Fitting a minibinder to a bacterial universal stress protein

The surface that this binder covered on its target, a bacterial universal stress protein, spanned a stretch of beta sheet, the helices beside it and some adjoining loops. It offered a mixture of hydrophobic and charged side chains.

Target sequence: MVTVGRFERILLPVDFSSDCDVVAHHAAWFATTAGGTVHLVHVIVNPLDDLYQTHALPPLQVVDAAEAKAFSLLRAVAERCLPATVTRVLHVRHGDAYEKIRAVVQEIEPDLIVLSTHGRGGIAHLLIGSVAEKIVRHTPCPVFIVPRQR

Starting binder, a helical design of 94 residues: SESNEIVVRFRPSEEGERIFLRGELIYDYLKNLKGLSEEEREAIKNRVREILKALAPNIKNVEEVIKELEEKVKKDSPKEFFELIRKVIEEDRQ

All structures here were predicted, and every outcome came from a computed assessment of the interface, untested by experiment. A script chose the substitutions, and each variant was built on and compared with the best design so far, called the reference.

The first variant, Leu21Thr in the binder's second helix, made the modelled interaction stronger and became the reference. The starting design could not be placed reliably on the target, so there were no old contacts to compare. Thr21 hydrogen-bonded to the backbone of target Val92 and rested against His94 on the same strand. Threonine has a hydroxyl that leucine lacks, and a directional bond to the strand may have helped fix the helix in place.

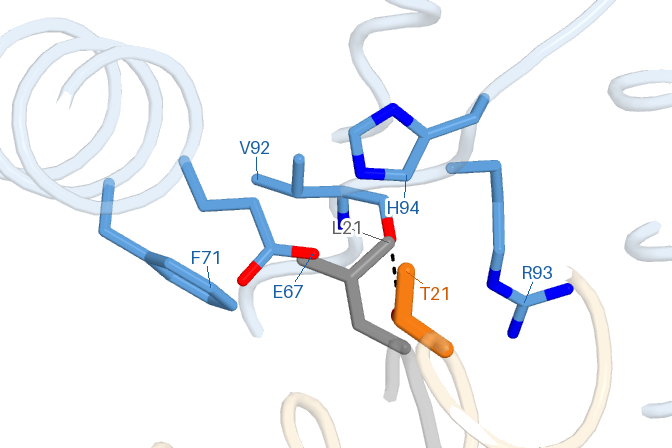
Leu21Thr, with the old side chain in gray, the new one in orange, and target Glu67, Phe71, Val92, Arg93 and His94 in blue. Here and below, any dashes link polar atoms that lie close in one sampled model; the text goes by what most predictions agree on, which may be fewer bonds.

With Arg18Pro/Phe20Tyr/Leu36Lys/Glu40Pro, the modelled interaction became far weaker, and the variant was dropped. In the reference, binder Arg18 had touched target Phe71, Phe20 had lain against target Arg93, and the loop residue Leu36 had met target Tyr52. Binder Glu40 had contacted target Leu51 and hydrogen-bonded to His55. The variant had no dependable placement. Proline lacks the backbone hydrogen that helices rely on, so the prolines in the second and third helices were plausible culprits, though neither was tested alone.

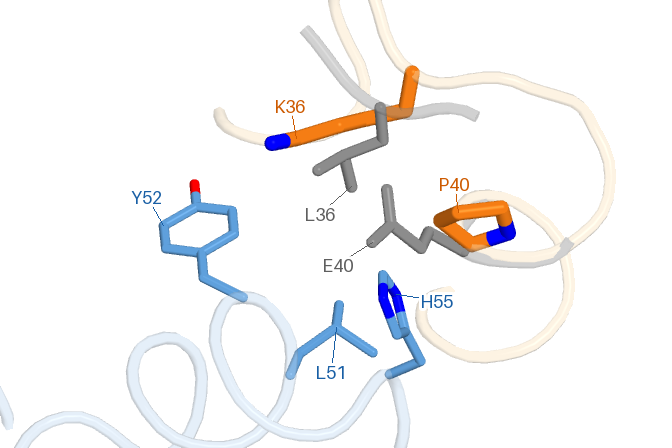
Leu36Lys and Glu40Pro, laid onto the earlier design's pose, near target Leu51, Tyr52 and His55.

Arg22Lys, in the second helix, gave a far stronger modelled interaction and was kept. Like the arginine, the lysine formed salt bridges with target Asp64 and Glu67 and leaned against the latter. Nearby, binder Thr21 gained packing against target Glu67 and Val92, while binder Arg18 approached the similarly charged target Arg75. Binder Glu17 lost its packing against target His91 and its salt bridge to Arg93. The shorter lysine may have let the helix settle differently, but the contacts did not account for so large a gain.

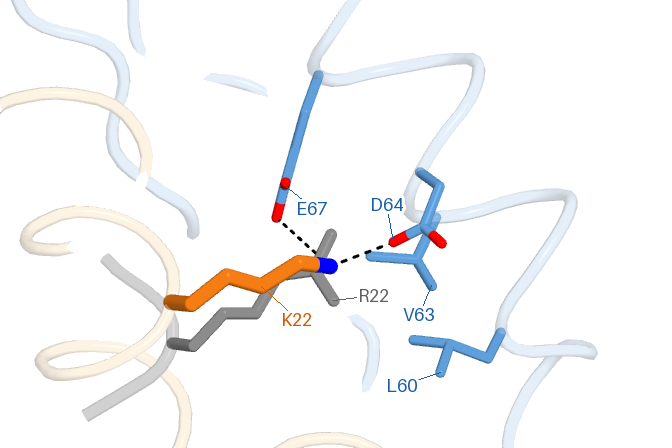
Arg22Lys beside target Leu60, Val63, Asp64 and Glu67.

Glu17Gln, earlier in the same helix, strengthened the modelled interaction and was carried forward. The glutamate had touched target Phe71 and Val89 and hydrogen-bonded to His91. Glutamine gave up that bond, kept the packing and also reached target Leu90, while binder Asn4 came against target Glu107. A neutral amide is easier to bury than a charged carboxylate, which probably suited these hydrophobic neighbours.

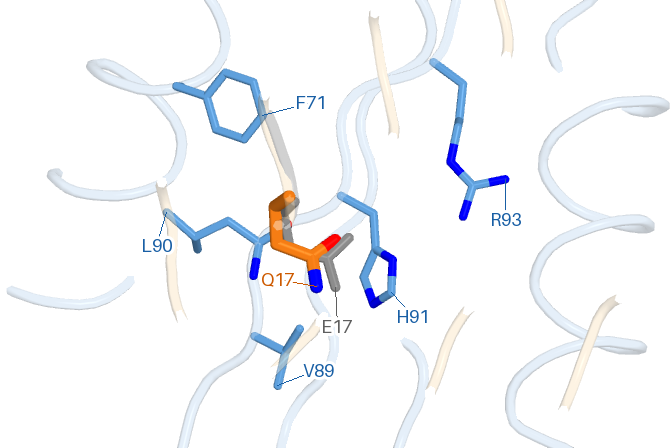
Glu17Gln with target Phe71, Val89, Leu90, His91 and Arg93.

Next came Ser3Leu/Asn4Arg/Arg11Leu/Ala43Ile, which made the modelled interaction stronger and became the new reference. In the binder's first helix, Leu3 settled against target Glu107, which serine had only grazed. Arg4 kept asparagine's contact with that glutamate and extended to target Arg9, Ile108 and Glu109, hydrogen-bonding to the Ile108 backbone despite the nearby positive charge of Arg9.

Binder Arg11 had hydrogen-bonded to target His39 and His91 and paired with Glu107, but had also sat near the positive Arg93. Leucine replaced this polar network with packing against target Val89 and His91. In the third helix, Ile43 reached target Leu51 and Leu57, where alanine had just brushed the latter. Elsewhere, binder Ser1 gained hydrogen bonds to target Glu109, and binder Phe20 met target Glu107. Binder Glu14 left target Phe71, and binder Glu24 lost its salt bridge to target Arg93 while moving away from Glu107. Better hydrophobic coverage may have outweighed the lost polar bonds, but no single substitution could be credited.

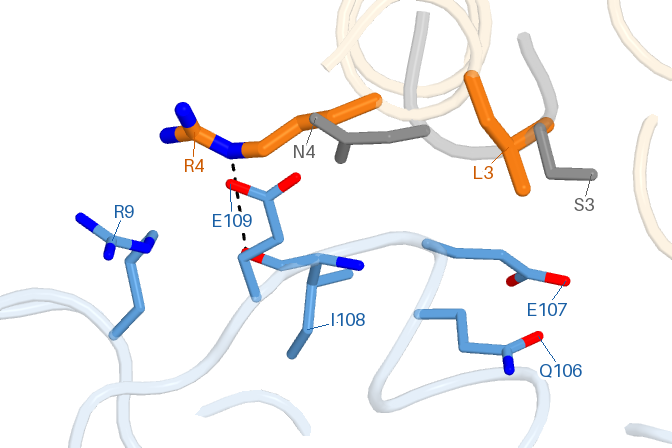
Asn4Arg and Ser3Leu near target Arg9, Gln106, Glu107, Ile108 and Glu109.

Ile44Val, in the third helix, left the modelled interaction about the same and was not kept. Isoleucine had sat against target Leu51 and Leu57, whereas the smaller valine only skimmed these and Leu48. The leucine patch apparently tolerated a somewhat looser fit here.

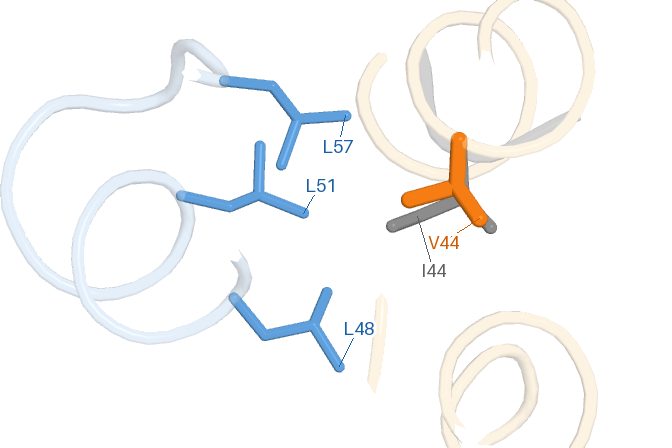
Ile44Val facing target Leu48, Leu51 and Leu57.

After Asn32Ala/Leu36Ala/Pro78Lys, the modelled interaction was stronger, and all three substitutions entered the reference. Ala32 in the second helix touched target Leu48 as asparagine had, now with a nonpolar side chain. In the following loop, Ala36 gave up leucine's faint contact with target Leu51 and Tyr52. In the fifth helix, where proline had made no lasting contact, Lys78 formed a salt bridge with target Glu107. That glutamate also ended up near binder Glu24 and lost contact with binder Arg4, and binder Glu40 lost its hydrogen bond to target His55. The new charge pair was a plausible contributor, though its effect could not be separated from that of the alanines.

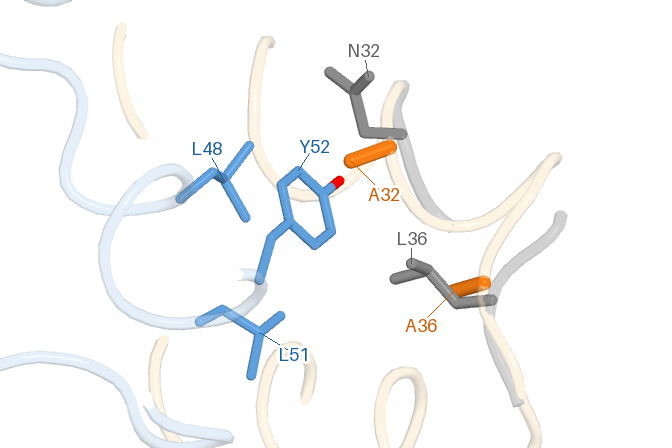
Asn32Ala and Leu36Ala alongside target Leu48, Leu51 and Tyr52.

Glu50Met, in the third helix, made no clear difference to the modelled interaction, so the reference stood. Both side chains lay against target Leu60. Methionine might seem the better partner for leucine, but the carbon stem of glutamate may already have supplied what this contact needed.

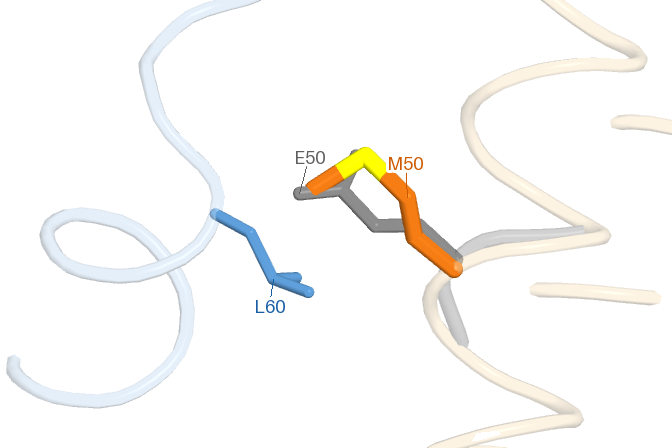
Glu50Met next to target Leu60.

Phe20Leu/Glu24Lys/Glu50Asp weakened the modelled interaction and was discarded. The ring of binder Phe20 had covered target Arg93 and Glu107, while leucine hardly reached Arg93. One turn along the second helix, Glu24 had formed a salt bridge with target Lys100. Lys24 paired with target Glu107 instead but brought positive charge close to Arg93, and binder Lys78 lost its own bridge to Glu107. The short Asp50 kept only a glancing contact with target Leu60. Reduced packing, rearranged charges or both could have caused the decline.

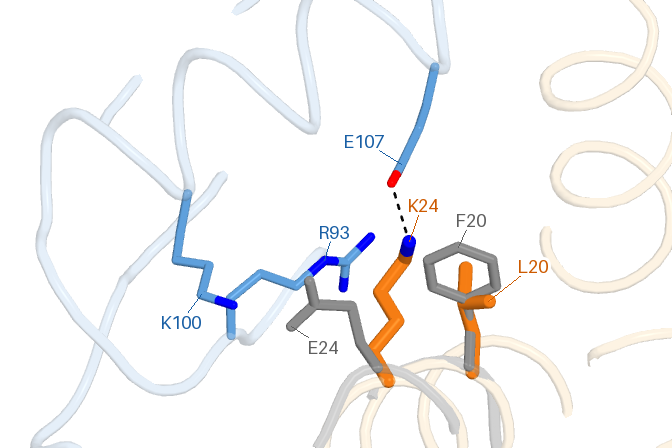
Glu24Lys and Phe20Leu with target Arg93, Lys100 and Glu107.

With Arg18Trp in the second helix, the modelled interaction held roughly steady, and arginine stayed. Tryptophan preserved the contact with target Phe71 and removed a positive charge from beside target Arg75. Neither the aromatic pairing nor the relief of repulsion seemed to bring a net benefit.

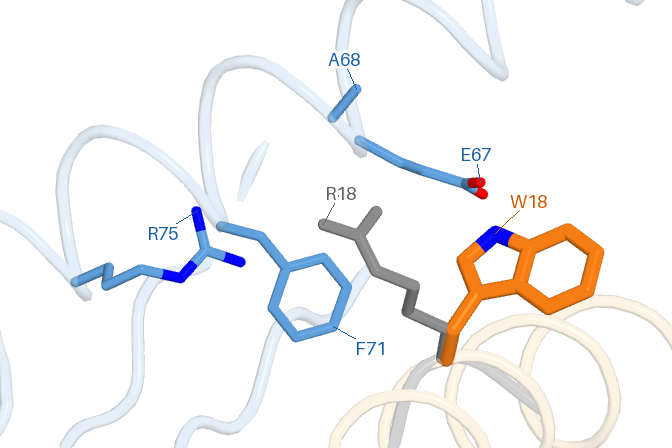
Arg18Trp near target Glu67, Ala68, Phe71 and Arg75.

Glu50Ile left the modelled interaction essentially unchanged and was set aside. The branched isoleucine only brushed target Leu60, where glutamate had made fuller contact. Together with the methionine result, this suggested that extra hydrophobicity had little to offer at this position.

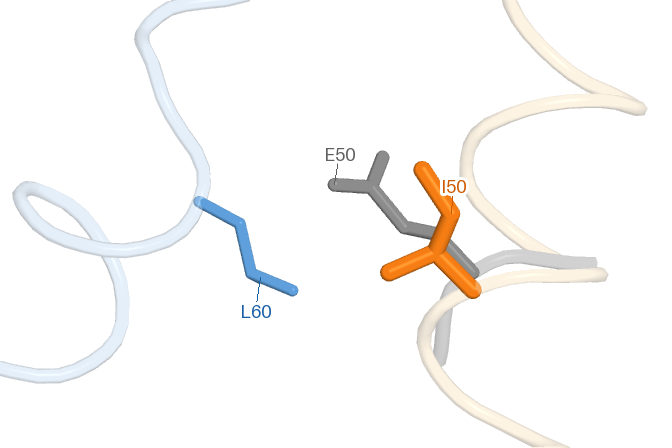
Glu50Ile beside target Leu60.

Val7Phe, in the first helix, produced a weaker modelled interaction, so valine remained. Both residues touched target Glu107. With phenylalanine, binder Glu14 regained contact with target Phe71, but binder Arg4 lost its hydrogen bond to the backbone of target Ile108. The bulky ring may have nudged the helix out of position for that bond.

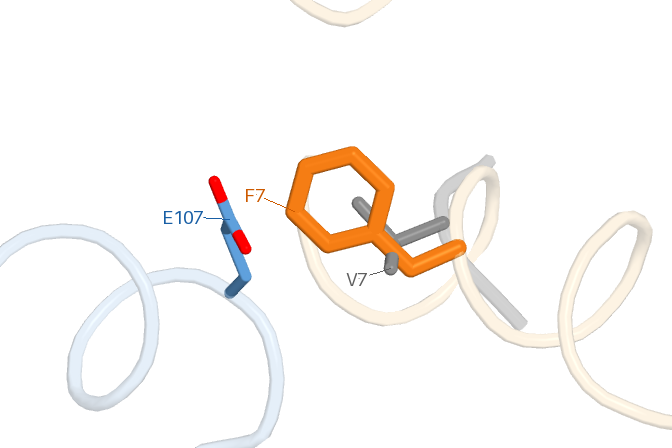
Val7Phe against target Glu107.

Glu40Ile, in the third helix, had little effect on the modelled interaction and was not adopted. Glutamate had contacted target Leu51, and isoleucine added Tyr52 and His55. Binder Glu39 and Ile43 also reached His55, with Glu39 forming a hydrogen bond, while binder Ile44 lost touch with target Leu48. The wider set of contacts did not explain the flat result.

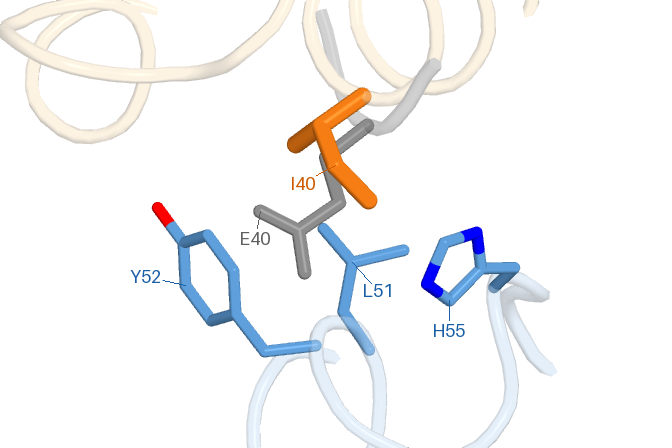
Glu40Ile with target Leu51, Tyr52 and His55.

After Glu24Asp, in the second helix, the modelled interaction was much as before, and the reference was retained. Aspartate no longer lay against target Lys100 but kept the salt bridge to it, along with the contact with Arg93 and the proximity to the negative Glu107. Charge may have mattered more than length here.

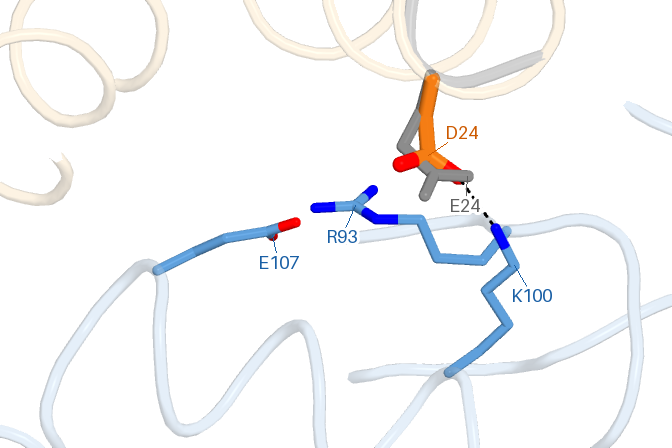
Glu24Asp among target Arg93, Lys100 and Glu107.

Phe20Tyr on its own made the modelled interaction neither clearly stronger nor weaker, and it was not kept. The ring still covered target Arg93 and Glu107, and its hydroxyl added a hydrogen bond to Glu107, perhaps merely replacing a bond to water. This hinted that tyrosine had not been the problem in the earlier variant with prolines, although the reference had changed since then.

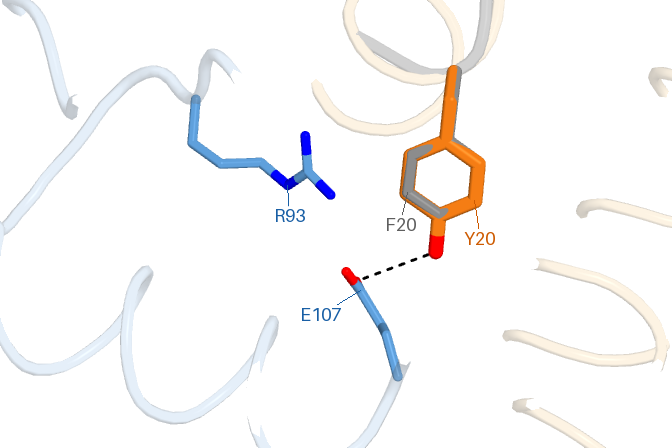
Phe20Tyr beside target Arg93 and Glu107.

The best design was therefore the reference established by Asn32Ala/Leu36Ala/Pro78Lys, which also carried Ser3Leu/Asn4Arg/Arg11Leu/Glu17Gln/Leu21Thr/Arg22Lys/Ala43Ile. Its modelled interaction was far stronger than that of the start, and its interface was predicted with confidence.

Final binder sequence: SELREIVVRFLPSEEGQRIFTKGELIYDYLKALKGASEEEREIIKNRVREILKALAPNIKNVEEVIKELEEKVKKDSKKEFFELIRKVIEEDRQ

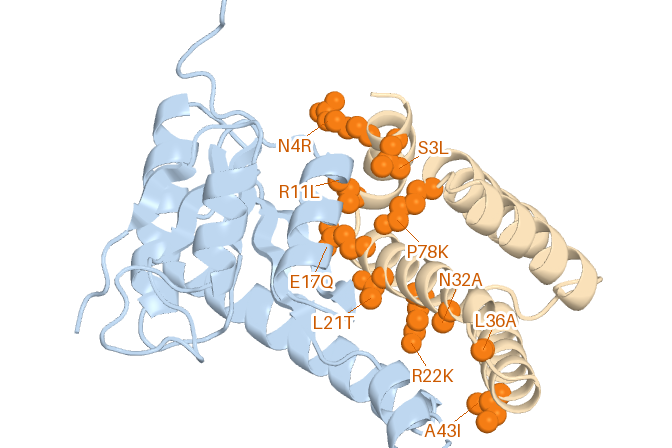
The final complex, with the target in pale blue, the binder in pale orange and the side chains that differ from the start as orange spheres.

Against this target, the predictions favored an interface centred on the binder's second helix. The clearest evidence, from single substitutions, supported threonine at position 21 and neutral glutamine at 17, which in the final model hydrogen-bonded to the backbone of target Val92 and Leu90 respectively, and lysine at 22 facing target Asp64 and Glu67. Less directly, the results supported an aromatic ring at binder position 20 over target Arg93 and an acid at 24 opposite target Lys100.

Around that centre, the favored features arrived in groups: leucines at binder positions 3 and 11, Arg4 reaching the backbone of target Ile108, nonpolar Ala32 and Ile43 on the target's leucine patch, and Lys78 paired with target Glu107. Larger or more hydrophobic replacements at binder positions 18, 40 and 50 brought no clear gain. The predictions argued against a bulky ring at position 7 and, with less certainty about the individual causes, against prolines in the contacting helices or a smaller residue at 20 combined with a charge reversal at 24.